# A helical minibinder against a Nannocystis GyrI-like domain

A tryptophan sat on one flank of the binding site, among aromatic residues and across from a methionine-rich patch. The target was a GyrI-like small molecule binding domain-containing protein from Nannocystis, and the binder had 68 residues. All structures and binding outcomes here were calculated, not measured.

Target sequence: MSEQLSAYEQQRVAYAQAHLAALAFIDRHLFEPLDLERVARAAGYSPWEFSRRFARMQGESVMAYVRGRRLETAAARLVADPQARLIELALECGFTSQAAFTRAFTRAFGEAPGRLRRSVDGASMLRRRRAAPGTRAPVLAERIEQLPELALVGLSGRFSPANYVEFAALWERQVALRQAAGRSRRDESFGVFSHREPGGAFEFVAASRAWADVAPAPLERVTLPAGRYLVFRHHMHEGSMLPQMNAAQESIGRARHRVGATWDFEHYPANFGEVRWIDHYLPLEADMRRVARPAPGRRAGDAPHREWTR

Starting binder: MKDEELEELFDEMFKLLDTPSKNEEERKKKKKEFKEIIKLILEVVSSTYNFLSIVFFSFFFFFYAINN

Predicted structure:
């Protein structure tokens, strides 16, 4: 480990990369003719070996996954565009008839496509179905919490896929600064995300609770608004990280879109490591969900967003 | 995803982060190992880049920082 991964570990990483590549390939080609052989070839494996690995990792066969993804996309289109024609959606999803499509859709979502389209609350119907056990990756339970205003002190930076390793440096600096001020490195902590861009760039604040009215330089004060938050708890245990990651990705990502939140935060409890859960918070109220953008061209370590509470 | 391969990397990361360093030499070695393992994890995930996935990994950086 100190020098390089073993051959066994390297093979395990390669299988994981192949699985992720297959999912991306399926999404890019979702409405083209797809079969097991084509997906396996894109992942770089024989169809037989790939089929077995995919089913183990995903919990369903490749073609069942493809069908489910097509049905989900069709459902989203029906909610977004009531004028969409059911027969056209059925053909795009690879069904030979609207009747076959309707049966599969009803089995997947619990409601017929016509009823979903007429529903004032179609998005809620889609959410209920995706929460059903055994149909897709598990989802995290969501709850609503009322929070007081949170006064934090932290360091900010701008991150993208090109510099994610620098997250460690930002946290190391914040932890060192709080320790120098007499605070414990084991105190509860907060990671605040904002200003996400399509290319994967975002702003981040590594923070802890404020211990004084004025933040000692270079720490900066950040205030998160009082109000209602949608909250997801996920647990970080050996041997179960991947299911939690998948559940968090599905639950929190869709919820952020659903509620229109442009910022969110993670709460790390005191003594994290001994206690291994993290709460993720999305602001629910309209006056909480917007932040002003910082000046363009700022880099990691620049002044924090002064508009978090607005 | 229930990929046993990623779970093994995660387990190795947890073992690395839970093990106290006895001296400065071990702390430097732990830092090097952390960077190598996190790089491998990120390479596996980044091919299908998802903002949430990258954000989800932020706790490894935090966990490293509070235990280093």
């Amino acid at each position: 480990m100190s020098e390089q991964l073993s051959a066994y570990e390297q093979q395990r990483v390669a299988y994981a990369q192949a699985h992720l590549a297959a999912l991306a390939f399926i999404d890019r080609h979702l409405f083209e003719p797809l079969d097991l052989e084509r997906v396996a070839r894109a992942a770089g494996y024989s169809p037989w070996e790939f089929s077995r690995r995919f089913a183990r990792m995903q919990g369903e066969s490749v073609m069942a996954y493809v069908r489910g993804r097509r049905l989900e996309t069709a459902a989203a289109r029906l909610v977004a565009d009531p004028q969409a024609r059911l027969i056209e959606l059925a053909l795009e999803c690879g069904f030979t008839s609207q009747a076959a499509f309707t049966r599969a859709f009803t089995r997947a979502f619990g409601e017929a496509p016509g009823r979903l389209r007429r529903s004032v609350d179609g998005a809620s119907m889609l959410r209920r179905r995706r929460a059903a056990p055994g149909t897709r990756a598990p989802v995290l339970a969501e709850r609503i919490e009322q929070l007081p205003e949170l006064a934090l002190v932290g360091l900010s930076g701008r991150f993208s896929p090109a510099n994610y390793v620098e997250f460690a440096a930002l946290w190391e600096r914040q932890v060192a600064l709080r320790q120098a001020a007499g605070r414990s490195r084991r105190d509860e902590s907060f990671g605040v995300f904002s200003h996400r861009e399509p290319g994967g760039a975002f702003e981040f604040v590594a923070a802890s609770r404020a211990w004084a009215d004025v933040a000692p330089a270079p720490l900066e004060r950040v205030t998160l608004p009082a109000g209602r938050y949608l909250v997801f708890r996920h647990h970080m245990h050996e041997g179960s990280m991947l299911p939690q990651m998948n559940a968090a990705q599905e639950s929190i990502g869709r919820a952020r879109h659903r509620v229109g939140a442009t910022w969110d935060f993670e709460h790390y409890p005191a003594n994290f490591g001994e206690v291994r859960w993290i709460d993720h918070y999305l602001p629910l109220e309209a006056d909480m969900r917007r932040v002003a953008r910082p000046a363009p061209g700022r880099r990691a370590g620049d002044a924090p967003h002064r508009e978090w509470t607005r | 995803m229930k990929d046993e391969e990623l779970e093994e990397l995660f387990d190795e990361m947890f073992k690395l982060l839970d093990t106290p360093s006895k001296n400065e030499e071990e702390r430097k070695k732990k830092k090097k190992e952390f960077k190598e393992i996190i790089k491998l994890i990120l390479e596996v995930v980044s091919s299908t880049y998802n903002f949430l996935s990258i954000v989800f990994f932020s706790f490894f950086f935090f966990f490293y920082a509070i235990n280093n």

The binder's phenylalanine-rich helix 3 lay between target W171 and M241, while helix 1 covered target M241 and L242. Each design was built on and compared with the best so far, called the reference.

## 1. V44A/F56L

V44A/F56L was predicted to be neutral, and the reference stayed. Binder position 44 had no steady contact either way. In a shifted pose, L56 kept target M236 and M245 and reached H234, but gave up M241, Q244 and A248. An aliphatic side chain apparently could serve in this methionine-lined pocket.

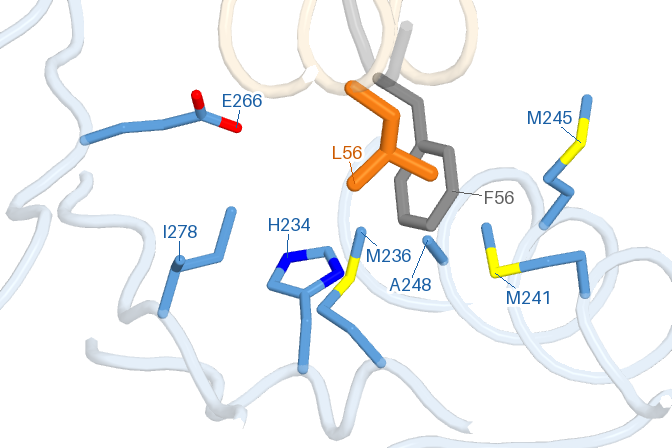
F56L near target H234, M236 and M245, with the old side chain gray, the new one orange and target residues blue. These views use one predicted model apiece and draw its polar contacts as dashes; some don't hold up in repeat predictions, and the text doesn't count them.

## 2. F14I

F14I ranked level with the reference and was not kept. The pose shifted, and the smaller helix 1 residue retained target M236 and M241 while losing E238 and R276. Hydrophobic contact with the methionines seemed sufficient.

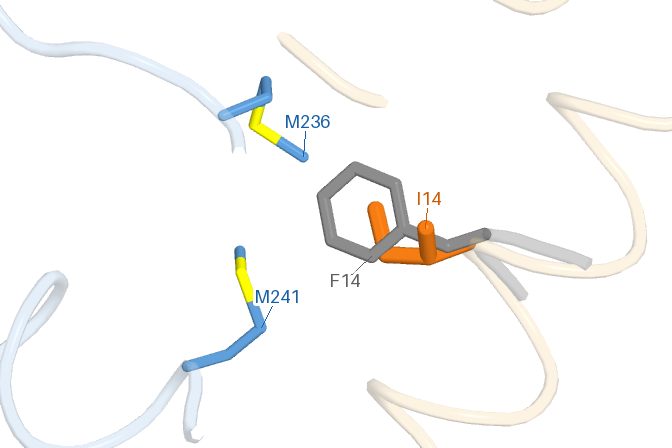
F14I beside target M236 and M241, with the old binder laid onto the new pose.

## 3. L52I/F63Y

Predicted affinity increased with L52I/F63Y, which became the reference. Near the start of helix 3, leucine had touched only target Q249, whereas I52 also reached M245 and A248, perhaps because its branching fitted that helix face better. Binder Y63 kept target F272 but lost G273. Neither mutation was tested alone.

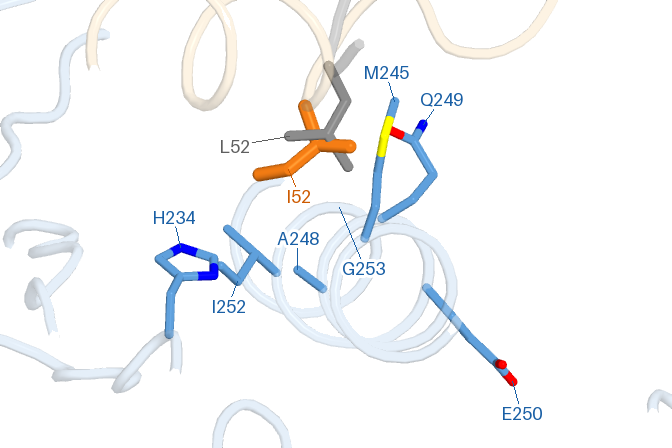
L52I against target M245, A248 and Q249.

## 4. A65L

A65L was disfavored by the calculation and discarded. Like alanine, leucine lay against target W171 and E172, with a backbone hydrogen bond to R185. However, binder Y64 lost target E172 and binder N67 lost its hydrogen bond to target R186, suggesting that the added bulk displaced the helix end.

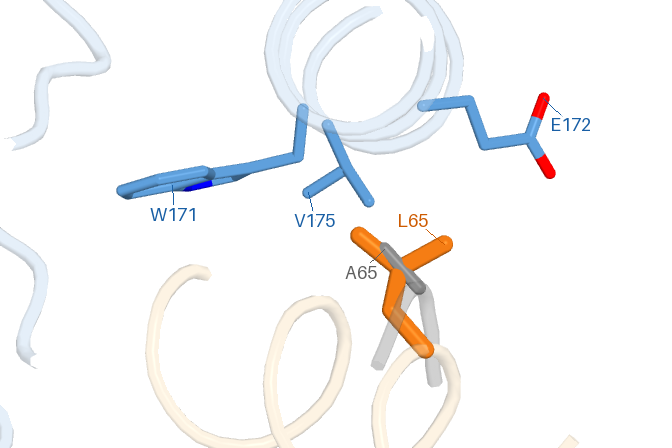
A65L beside target W171, E172 and V175.

## 5. V45A/A65V

V45A/A65V ranked worse and was dropped. Binder position 45 lost a marginal contact with target M245. V65 added target V175 to alanine's contacts, and the pose shifted. Crowding at 65 would fit both this result and A65L, although V45A may have contributed.

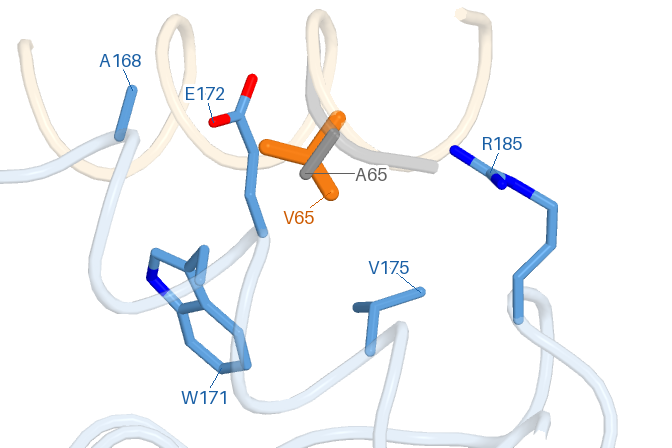
A65V among target W171, E172, V175 and R185.

## 6. E7K/V55T/N67W/N68Y

E7K/V55T/N67W/N68Y was inferior by the score and was not retained. Binder E7 had hydrogen-bonded to the target backbone from S240 to L242, whereas K7 made no steady contact. The more polar T55 kept target E266 but lost F193. W67 exchanged a hydrogen bond with target R186 for packing on R186, F272 and G273, and Y68 found no partner. The cost could not be assigned to one mutation.

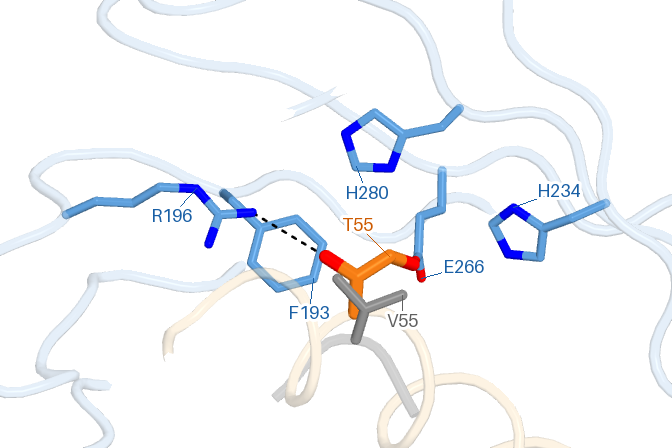
V55T near target F193 and E266.

## 7. L6Q/I66F

Predicted affinity decreased with L6Q/I66F, leaving the reference unchanged. Binder Q6 rested against target L242, which leucine had only grazed. In a shifted pose, the bulkier F66 left target F272 for R186 and G273 and made a backbone hydrogen bond to R185. As with A65L, binder N67 lost its bond to target R186, a possible source of the penalty.

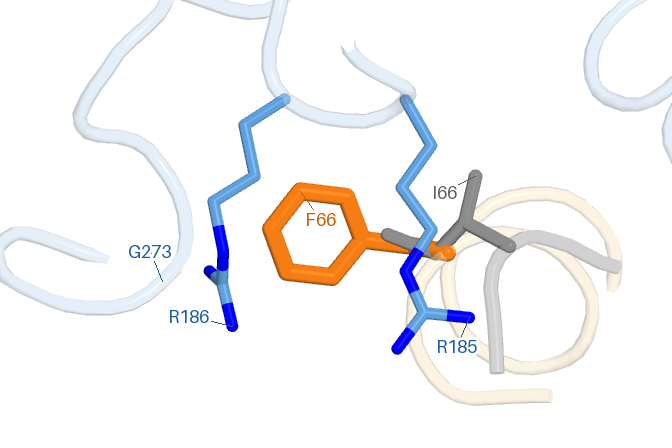
I66F near target R185, R186 and G273, with the old binder laid onto the new pose.

## 8. S46T/Y63F

S46T/Y63F made no appreciable difference to the ranking and was set aside. Binder position 46 remained out of steady contact, while F63 held target F272 and regained G273. Either ring seemed acceptable, which pointed indirectly to L52I as the useful change in design 3.

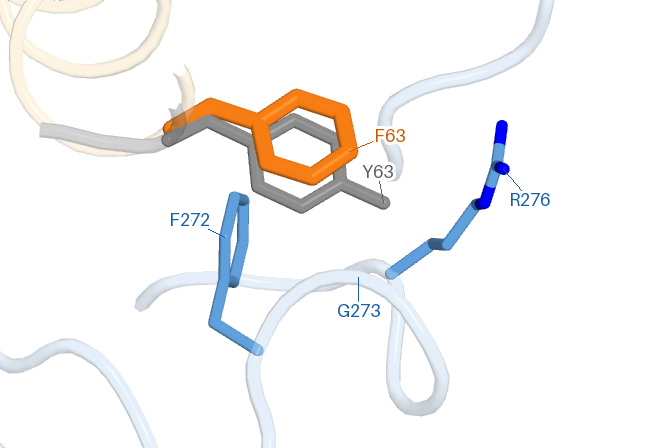
Y63F beside target F272, G273 and R276.

## 9. E7Q/F56Y

E7Q/F56Y was favored by the calculation and became the reference. Binder Q7 stayed against target L242 without glutamate's backbone hydrogen bonds. Y56 preserved the packing on target M236, M241 and M245, and added hydrogen bonds to H234 and the backbone of Q244 and M245. Its hydroxyl plausibly satisfied polar groups within an otherwise greasy pocket, though its effect was not isolated.

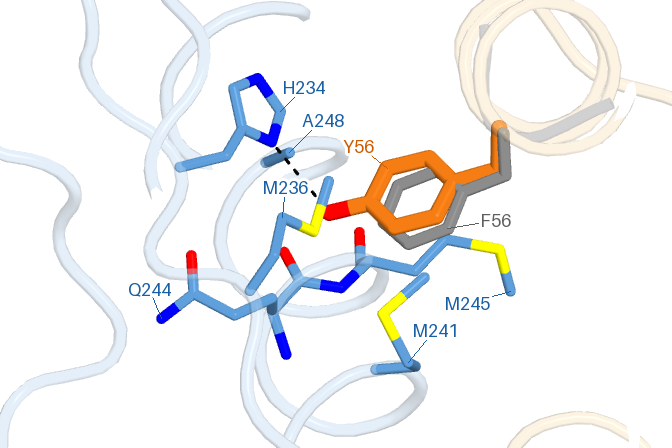
F56Y among target H234, M236, M241, Q244 and M245.

## 10. I54L

I54L ranked better and was carried forward. Leucine kept target Y164, F193 and F202 and left R196, while binder S58 gained a hydrogen bond to target E266. Moving the branch away from the backbone may have seated helix 3 better against these rings.

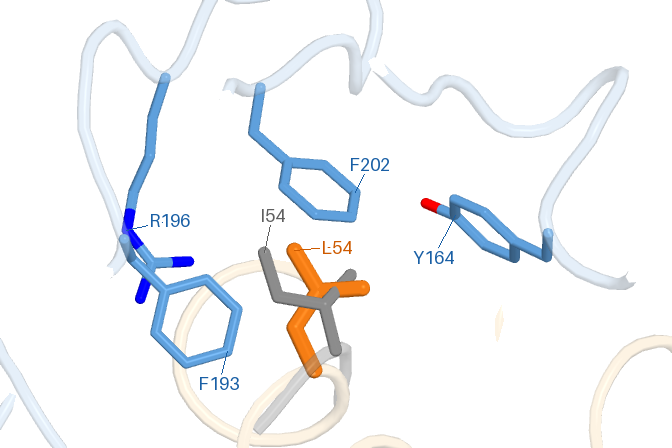
I54L against target Y164, F193 and F202.

## 11. F62A

F62A was predicted to be deleterious and was rejected. The binder's phenylalanine had packed against target W171, S189 and Y268. Alanine still touched both aromatics but no longer reached S189, probably leaving the pocket underfilled.

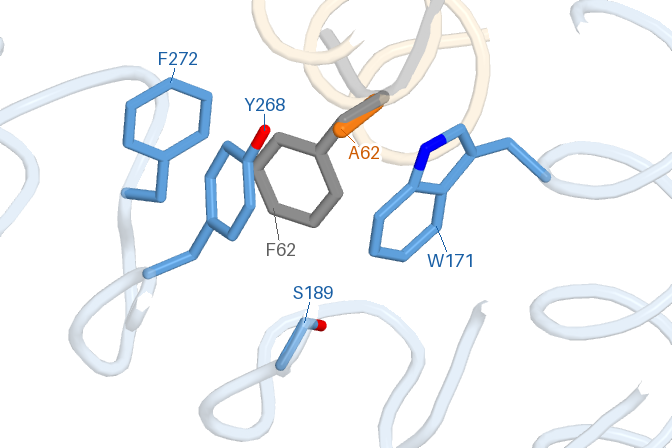
F62A near target W171, S189 and Y268.

## 12. F51K/Y56F/S58N/F62K

Predicted affinity fell sharply with F51K/Y56F/S58N/F62K, and the reference stood. Binder K51 lost phenylalanine's broad packing, including target I252 and H280. F56 could not hydrogen-bond to target H234, and N58 kept serine's bond to W171 but lost those to E266 and Y268. K62 bonded to target S189 but put a positive charge among aromatics and near R178. Burying that charge and losing hydrogen bonds were plausible, inseparable causes.

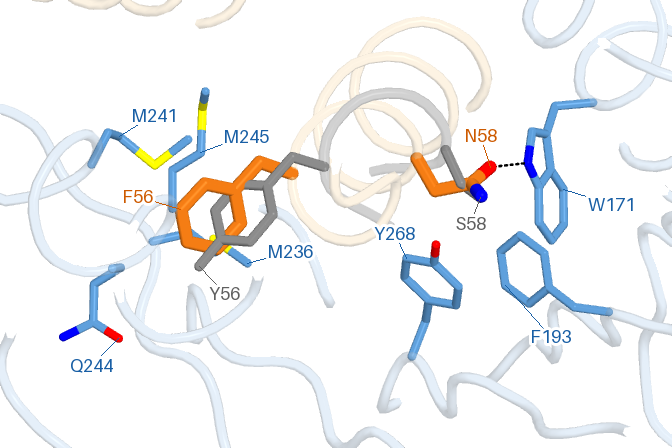
Y56F and S58N with target W171, M236, M241 and Y268.

## 13. N67D

N67D ranked far worse and was discarded. At the end of helix 3, a hydrogen bond to target R186 became a salt bridge, normally an attractive exchange. Farther away, binder Q7 lost target L242 and binder F51 lost target I252 and R256. These contacts did not explain so large a drop.

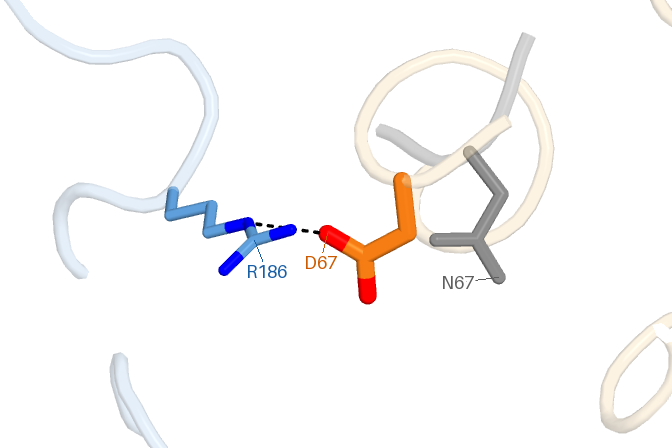
N67D beside target R186.

## 14. K15E

The calculation disfavored K15E, so lysine stayed. On helix 1, K15 had formed a salt bridge with target E238, whereas glutamate made no steady contact. Repulsion between the acids was a likely reason.

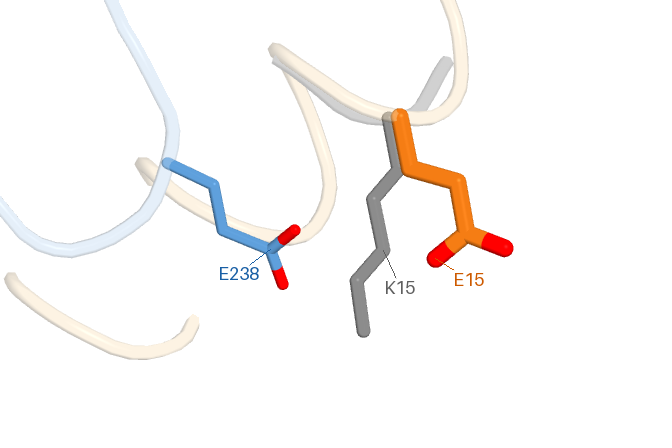
K15E near target E238.

## 15. F14I/S46K/F51K/F57V

F14I/S46K/F51K/F57V was superior by the score and became the reference. Binder I14 kept target E238 and M241 but lost M236 and H237, and K51 retained only R196. Positions 46 and 57 had no steady contacts before or after. Binder Y63 gained a hydrogen bond to target R276, but the contacts gave no clear account of the improvement. F51K, also present in design 12, was evidently tolerable here.

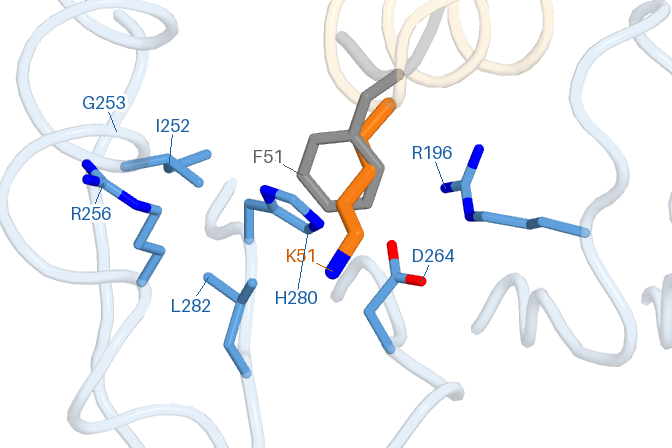
F51K near target R196, I252, R256 and H280.

## 16. E8K/F61A

E8K/F61A was predicted to be beneficial and was kept. Binder position 8 stayed out of contact, and A61 touched target F167 and A168 as phenylalanine had. On helix 2, binder F34 and I38 gained target A168 and V165, respectively, so removing the ring may have let that helix approach, although E8K was not tested separately. Binder K15 lost its salt bridge to target E238, which therefore appeared dispensable.

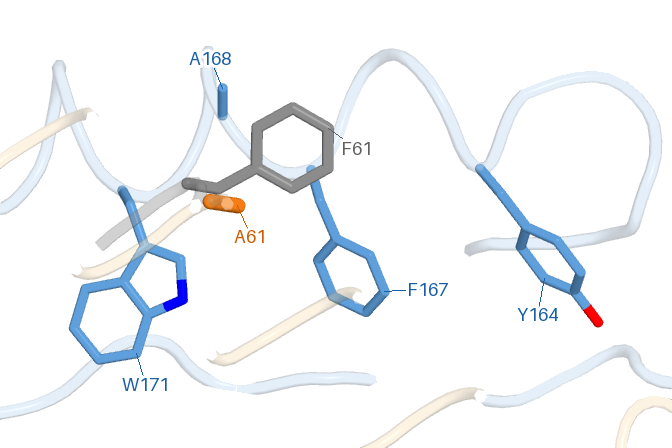
F61A beside target F167 and A168.

## The final complex

Design 16 was the best overall, ranking far above the start with a confidently predicted interface. It carried E7Q/E8K/F14I/S46K/F51K/L52I/I54L/F56Y/F57V/F61A/F63Y.

Final binder: MKDEELQKLFDEMIKLLDTPSKNEEERKKKKKEFKEIIKLILEVVKSTYNKISLVYVSFFAFYYAINN

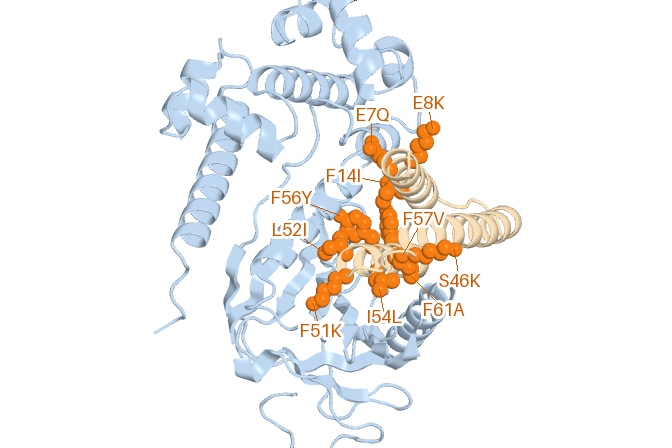
The whole final complex, with the target pale blue, the binder pale orange and side chains that differ from the start as orange spheres.

## What the target wanted

The predictions favored an interface carried by helix 3. Binder I52 packed on target M245 and A248, L54 on target Y164 and F202, and a large ring at 62 on target W171 and Y268. Binder F59, never varied, and either phenylalanine or tyrosine at 63 covered target F272. On helix 1, binder F10 and a hydrophobic residue at 14 covered target M241.

The favored polar groups were uncharged: binder Y56 toward target H234, S58 toward target E266 and Y268, and N67 toward target R186. Alanine suited binder positions 61 and 65, and rings were unnecessary at 51 and 57, though most of these preferences came from combined mutations.

The calculations argued against shrinking binder F62, enlarging A65, or placing an acid at 15 or 67. Less directly, they also discouraged lysine at 62 and extra bulk at 66.